The target was the malonate decarboxylase-specific holo-ACP synthase from Mycolicibacterium.

Target sequence: MSTTYVPLTLGELVAHLRELGDAPVRGLSGNVHSHRAFYDRSATEPTDDVRNGAWLAEAYSAEIDTPLPGYGGGQYRVSADKVVYYARYGHDGPVIIGFERAADGVHELVLLDDRYRL

Starting binder sequence: SLNNYTKDDLKAMLEARFGGEELTDEEIDVVVDIMEEKMEEYGLSPYQAVALVVMKLDEVKEIAEETLANQ

Predicted starting complex, target first:
Amino acid sequence: MSTTYVPLTLGELVAHLRELGDAPVRGLSGNVHSHRAFYDRSATEPTDDVRNGAWLAEAYSAEIDTPLPGYGGGQYRVSADKVVYYARYGHDGPVIIGFERAADGVHELVLLDDRYRL
Amino acid sequence: SLNNYTKDDLKAMLEARFGGEELTDEEIDVVVDIMEEKMEEYGLSPYQAVALVVMKLDEVKEIAEETLANQ
């Protein structure tokens, strides 16, 4: 799988997770919500748990095109085409740019704050 | 740990990502310096620094062109 070094959309995240298959991934919950109070942005809830790539891919896929309650009280629709932020519900956070396989075989997220300037 | 890469490692990463198509060899040398600066400033790994370059490529190219024009 070639790395593009760009913020992942939810659809791209799912594709990467499917390619990982049974490989363990740390940090992904499988849960999606609005990013802060923005209903045109997605975020995934952070966790310390380790879960299989394939399991995560199915969990995120099941949320695509579903309506969810938004942080501001309205309805939020999960979209595959939006960049997925790594942030607790109602909070800000970085974008996901990829995965790195640690020495123990667990894949770790590579995160980047998209507000950094040159 | 995060910063055990050399300038040659950073250059190789840029060459692999861009292949001389989006950045010239001269521009790559300037971009390596930018990457090192941002790695220091933000505590980035090389992977994160390349991603920052990719995300802001238009701005990076402007900086590199201005730098080269002033040499």

All structures were generated by a model, and the effects on binding were predicted from those interfaces rather than measured.

The first trial combined V54K and K56N in the binder's third helix, and came out far behind the starting design in the prediction. V54 had rested against the target's Y5, and K56 against the target's L118. The variant could not be placed reliably on the target. A charged lysine may have suited the aromatic ring less well than valine, while asparagine shortened the reach toward L118.

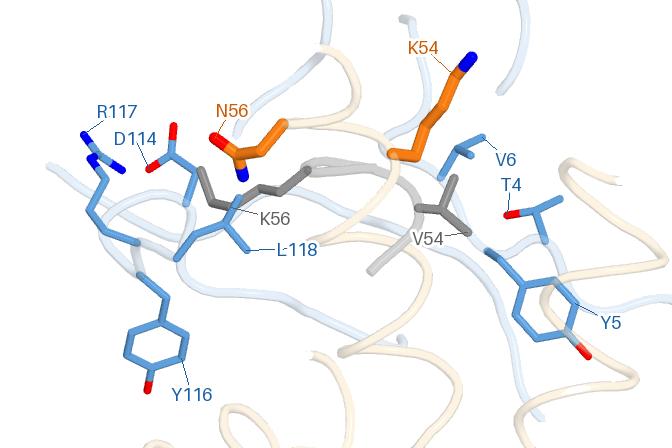
V54K and K56N near target Y5 and L118, with old side chains in gray, new ones in orange and target residues in blue. Dashes in these pictures mark polar contacts in a single prediction; the text goes by what most predictions agree on, which may be fewer bonds.

With R17K and A51I, the second trial finished behind the baseline, which was still the starting design. In the first helix, R17 had lain against target Y5, which lysine only grazed. Isoleucine at 51 kept alanine's contact with target I97 but exchanged Y5 for L112, and binder Y47 lost target T3, Y5 and E100. Although binder L52 gained target Y116, the retreat from Y5 plausibly mattered more.

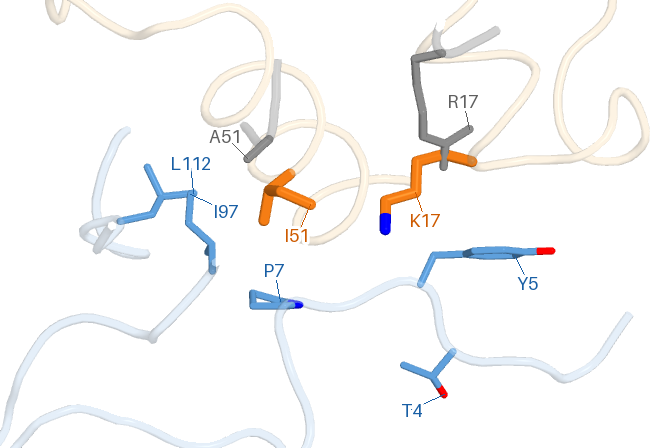
R17K and A51I with target Y5, I97 and L112.

The third trial paired A51L with L52F, and the prediction put it far behind. Binder A51 had fitted against target Y5 and I97, and its neighbor L52 against target L118. No dependable complex emerged. Both edits preserved hydrophobic character while adding volume, which suggested crowding along this part of the third helix.

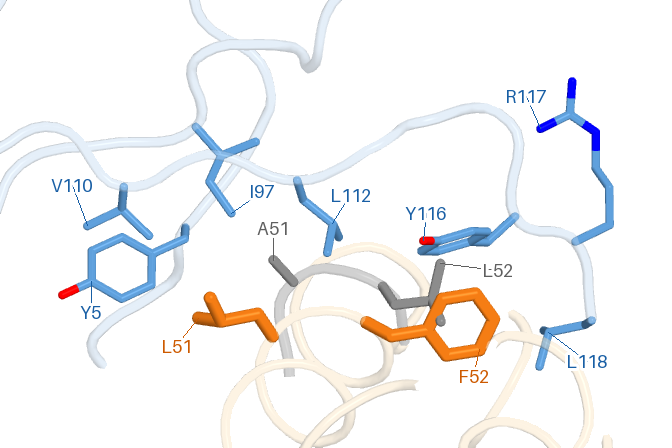
A51L and L52F with target Y5, I97 and L118.

V50A and L52H, in the fourth trial, came out ahead in the prediction. Alanine still touched target Y5, as valine had. Histidine traded leucine's contact with target L118 for Y116 and R117, and hydrogen-bonded to the R117 backbone, something a leucine side chain cannot do. Binder L44 also gained target L112 and binder Q48 gained target I97, while binder Y47 lost target E100. The new hydrogen bond and a closer fit were both plausible contributors, and the two edits were carried forward together as the baseline.

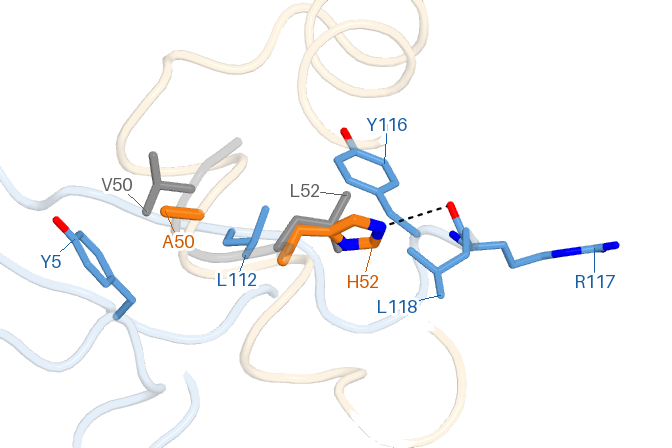
V50A and L52H with target Y5, Y116, R117 and L118.

The fifth trial introduced M13W and V54M and fell behind this baseline. Both positions, in the first and third helices respectively, touched target Y5 before and after. Binder Y47 gained a hydrogen bond to the backbone of target T4, while binder Q48 lost target I97. These small shifts did not clearly explain the result.

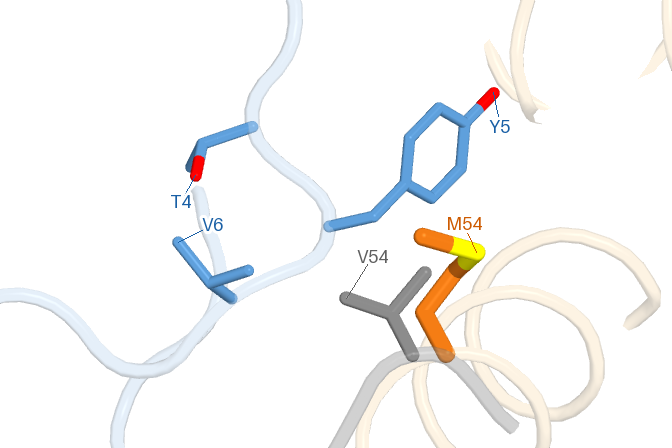
V54M beside target T4, Y5 and V6.

In the sixth trial, A51K with V54I ended far behind. The original residues had both bordered target Y5, with A51 also meeting target I97, but the variant's placement was uncertain. Lysine would have brought length and charge into a close, largely nonpolar contact, and isoleucine further bulk beside the same tyrosine.

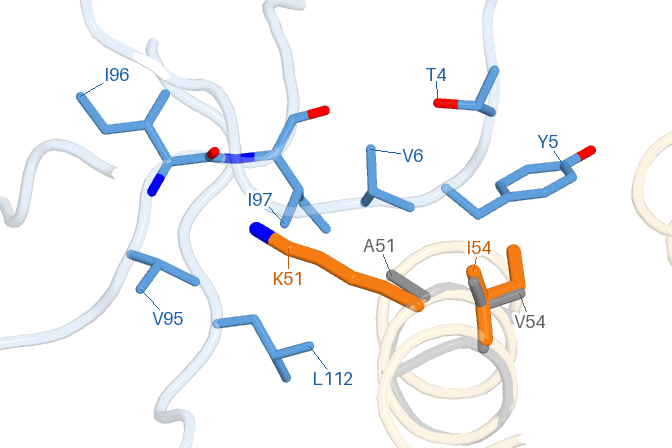
A51K and V54I overlaid on the baseline pose, near target Y5 and I97.

The prediction also placed the seventh trial, Y42K with V60T, far behind. Y42, in the binder's second helix, had lain against target Y116 and hydrogen-bonded to the backbone of target R117, while V60 had touched target L118. No trustworthy arrangement was found for the variant. Losing an aromatic ring and making a nonpolar contact more polar could each have loosened the hold on the target's C-terminal tail.

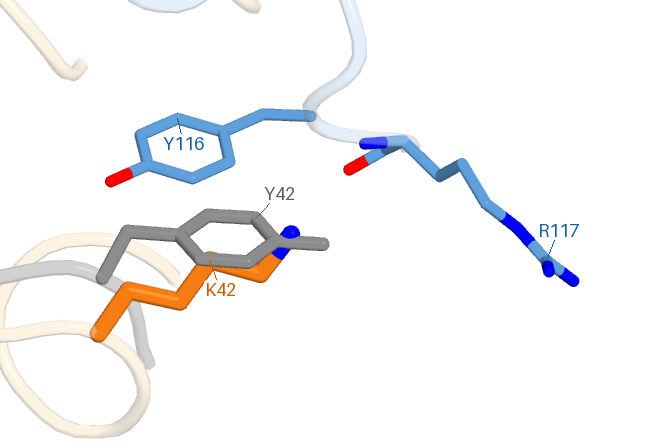
Y42K overlaid on the baseline pose, with target Y116 and R117.

The eighth trial, A51E and K56A, came out far behind. In the baseline, binder K56 both touched target L118 and hydrogen-bonded to the backbone of target Y116, a bond that alanine's side chain could not supply. Glutamate at 51 would have set a charge against target Y5 and I97. Either was a plausible cost, though the modelled complex was too uncertain to show new contacts.

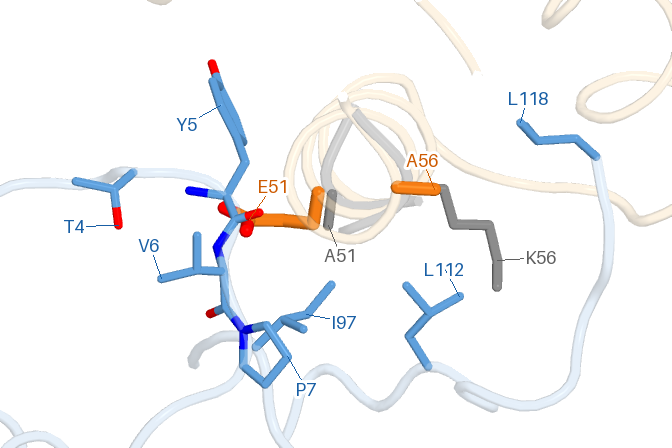
A51E and K56A overlaid on the baseline pose, with target Y5, I97 and L118.

K56Q and I63V made up the ninth trial, which trailed far behind in the prediction. Both binder residues had touched target L118, and the variant found no well-defined position. Glutamine can donate hydrogen bonds but lacks lysine's charge and reach, so it may have been unable to maintain the bond to the target's Y116 backbone. The effect of trimming I63 could not be separated from this.

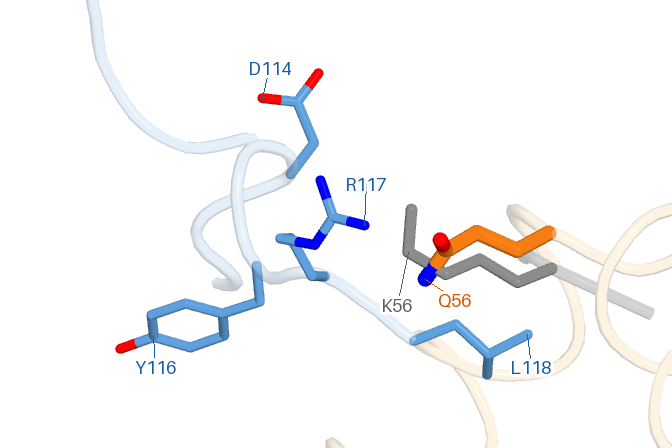
K56Q with target D114, Y116, R117 and L118.

For the tenth trial, K38E and Y47I, the predicted outcome lay far behind the baseline. K38, in the second helix, had touched target L118 and hydrogen-bonded to the backbones of R117 and L118. Binder Y47 had spanned target T3, Y5, I97 and V110 and bonded to the I97 backbone. The variant could not be positioned with any certainty. Glutamate might have been repelled by the target's terminal carboxylate, and isoleucine offered neither tyrosine's broad ring nor its hydroxyl.

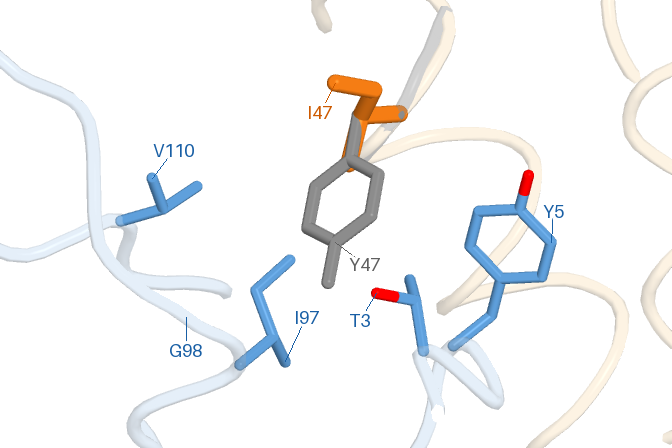
Y47I overlaid on the baseline pose, with target T3, Y5, I97 and V110.

The eleventh trial brought together H52E and E59N and landed far behind. Binder H52 had met target Y116 and R117, and binder E59 had touched target L118; their replacements yielded no reliable complex. Histidine's hydrogen bond had been to the backbone of R117, so an acid was not necessarily a good partner for this arginine. Glutamate probably could not reproduce that bond, although the asparagine's role remained unresolved.

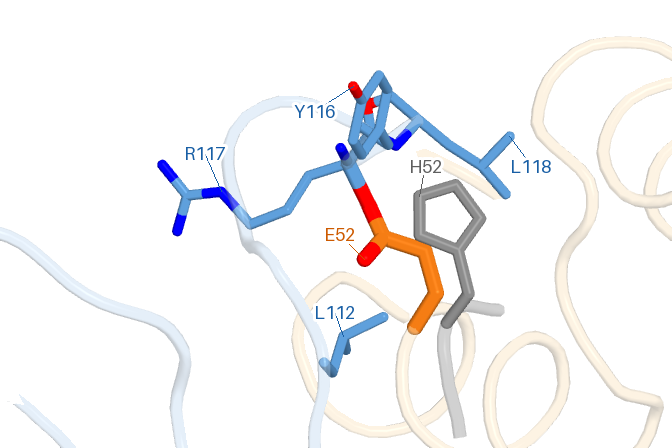
H52E with target L112, Y116, R117 and L118.

In the twelfth trial, A50V and V60L came out behind. The restored valine still touched target Y5, and leucine still touched target L118. Elsewhere, however, binder L44 lost target L112, Q48 lost target I97, and H52 lost its bond to the target's R117 backbone. All had been gains of the fourth trial, suggesting that extra bulk at one or both positions disturbed the seating of the binder.

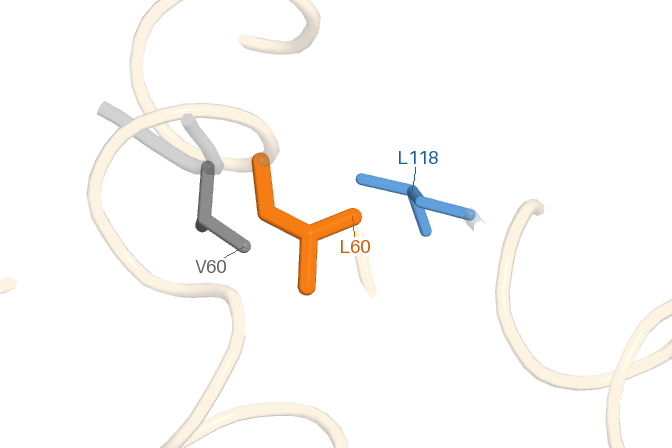
V60L beside target L118.

Y42W with Q48L, the thirteenth trial, was predicted to fall far behind. Binder Q48 had touched target I97 and hydrogen-bonded to the backbone of L111, in a target strand. Leucine has no polar group for such a bond, and tryptophan, though aromatic, lacks the hydroxyl with which binder Y42 may have held the target's R117 backbone. With no credible placement for the variant, both explanations remained tentative.

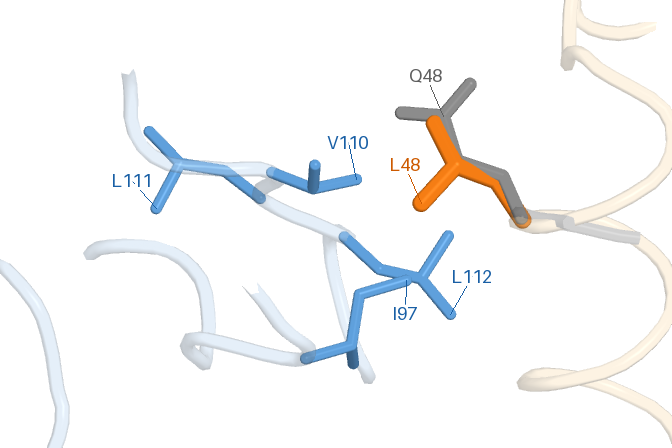
Q48L overlaid on the baseline pose, with target I97, V110, L111 and L112.

The fourteenth trial combined E59Q and I63A, and came out ahead in the prediction. Both original residues had rested on target L118; glutamine only brushed it, and alanine had no consistent target contact. Binder K56 left L118 and gained a hydrogen bond to the backbone of target D114, while binder Y47 reached target M1 and bonded to the S2 backbone. Binder K38 lost its bond to target R117, and H52 its packing against that residue. Removing bulk and a negative charge near the target's C-terminus may have let the tail settle differently. Both edits joined the baseline.

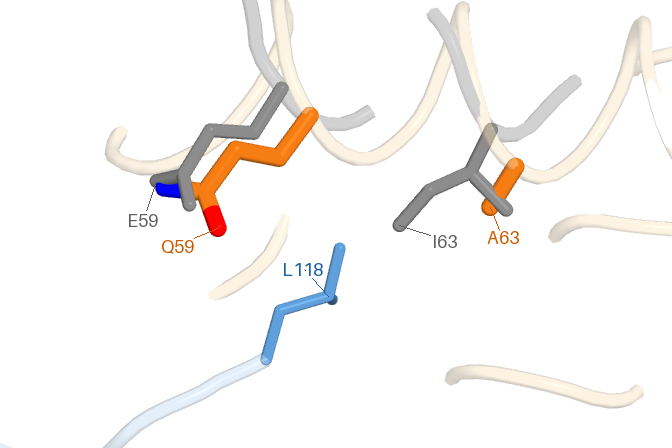
E59Q and I63A with target L118.

Against this baseline, the fifteenth trial, Y47D and K56N, finished far behind. Binder Y47 had linked target M1, S2 and Y5 with the strand residues I97 and V110, and binder K56 had bonded to the backbones of target D114 and Y116. The variant had no dependable binding arrangement. A short, charged aspartate was unlikely to cover the tyrosine's largely nonpolar site, and asparagine probably lacked lysine's reach.

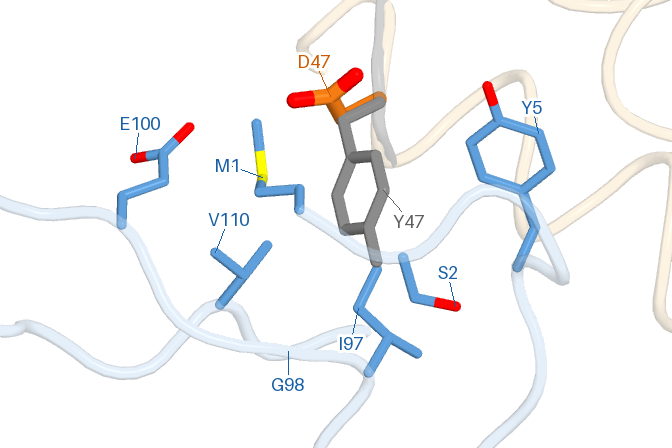
Y47D overlaid on the baseline pose, with target M1, S2, Y5, I97 and V110.

The sixteenth trial made the edits A51G and M55H, which left it far behind in the prediction. Binder M55 had lain across target P7, L112 and D114, a surface that a rigid, polar histidine might follow less well. Glycine removed the methyl group facing target Y5 and I97 and could have destabilized the helix. The complex was too poorly defined to distinguish these possibilities.

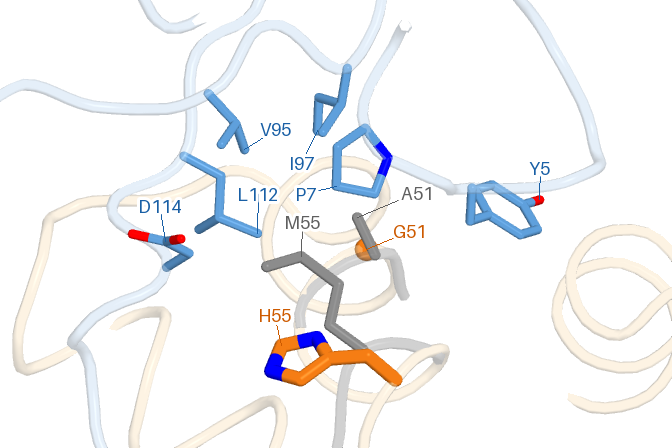
A51G and M55H overlaid on the baseline pose, with target Y5, P7, I97, L112 and D114.

With Y42P and V54I, the seventeenth trial came out far behind. Proline removed the side chain that had met target Y116 and R117, and might also have distorted the binder's second helix. Isoleucine again enlarged the residue beside target Y5. No reliable complex was obtained, and because V54I was never tried alone, its own effect stayed unknown.

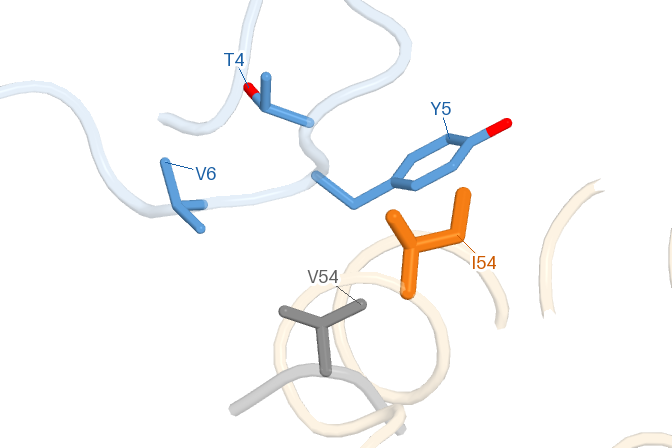
V54I overlaid on the baseline pose, with target T4, Y5 and V6.

The eighteenth trial paired R17Q with A50E, and the prediction set it far behind. Binder R17 had touched target T4 and Y5 and bonded to the T4 backbone, whereas glutamine only skimmed T4. Glutamate at 50 gave up alanine's contact with Y5. The binder shifted, with its M13 losing target Y5 and its Y47 losing target M1 and S2. A shorter residue at 17 and a charge at 50 apparently combined to loosen the hold on the target's N-terminal segment.

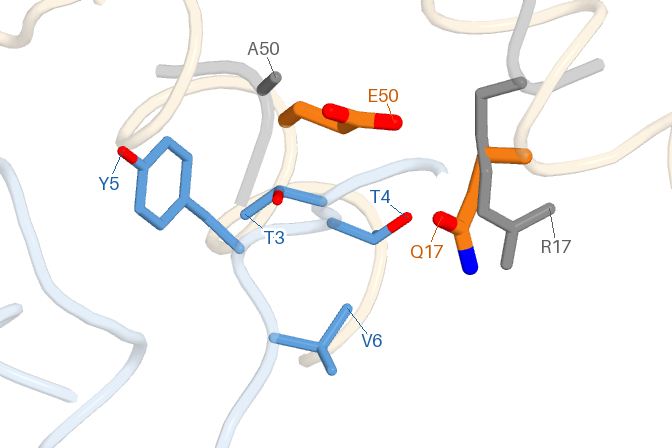
R17Q and A50E with target T3, T4, Y5 and V6.

The best design was therefore that of the fourteenth trial, carrying V50A, L52H, E59Q and I63A. It came out far ahead of the starting design in the prediction, and its interface was modelled with confidence.

Final binder sequence: SLNNYTKDDLKAMLEARFGGEELTDEEIDVVVDIMEEKMEEYGLSPYQAAAHVVMKLDQVKEAAEETLANQ

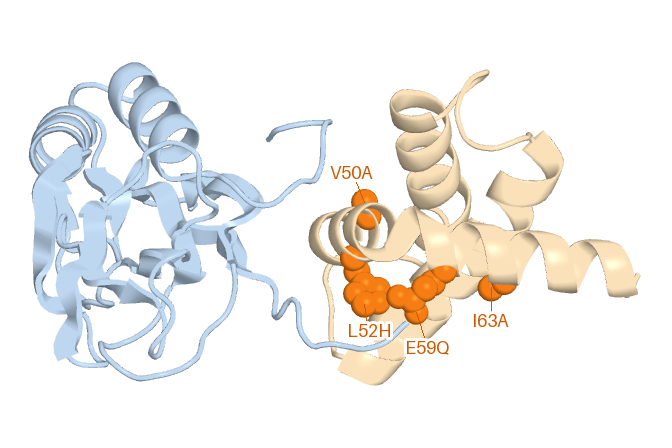
The final complex, with the target in pale blue, the binder in pale orange and side chains that differ from the start as orange spheres.

Taken together, the predictions favored a binder that held both ends of the target chain and the strands lying between them, although paired edits left each individual preference an inference. Around target Y5, they favored a long arginine at binder position 17, methionine at 13, alanines at 50 and 51, and a compact valine at 54. Over the strands, tyrosine at 47 covered target I97 and V110, glutamine at 48 bonded to the L111 backbone, and the nonpolar L44 and M55 met target L112.

Along the target's tail, from D114 to L118, the predictions favored side chains able to hydrogen-bond to the backbone: lysines at binder positions 38 and 56, tyrosine at 42 and histidine at 52. Beside target L118, valine at 60 was sufficient, with neutral glutamine at 59 and a small alanine at 63. The changes to avoid, on this computed evidence, were added bulk or charge around target Y5, any departure from alanine at 51, replacement of either tyrosine at 42 or 47, shortening of K56, and acidic residues facing the tail.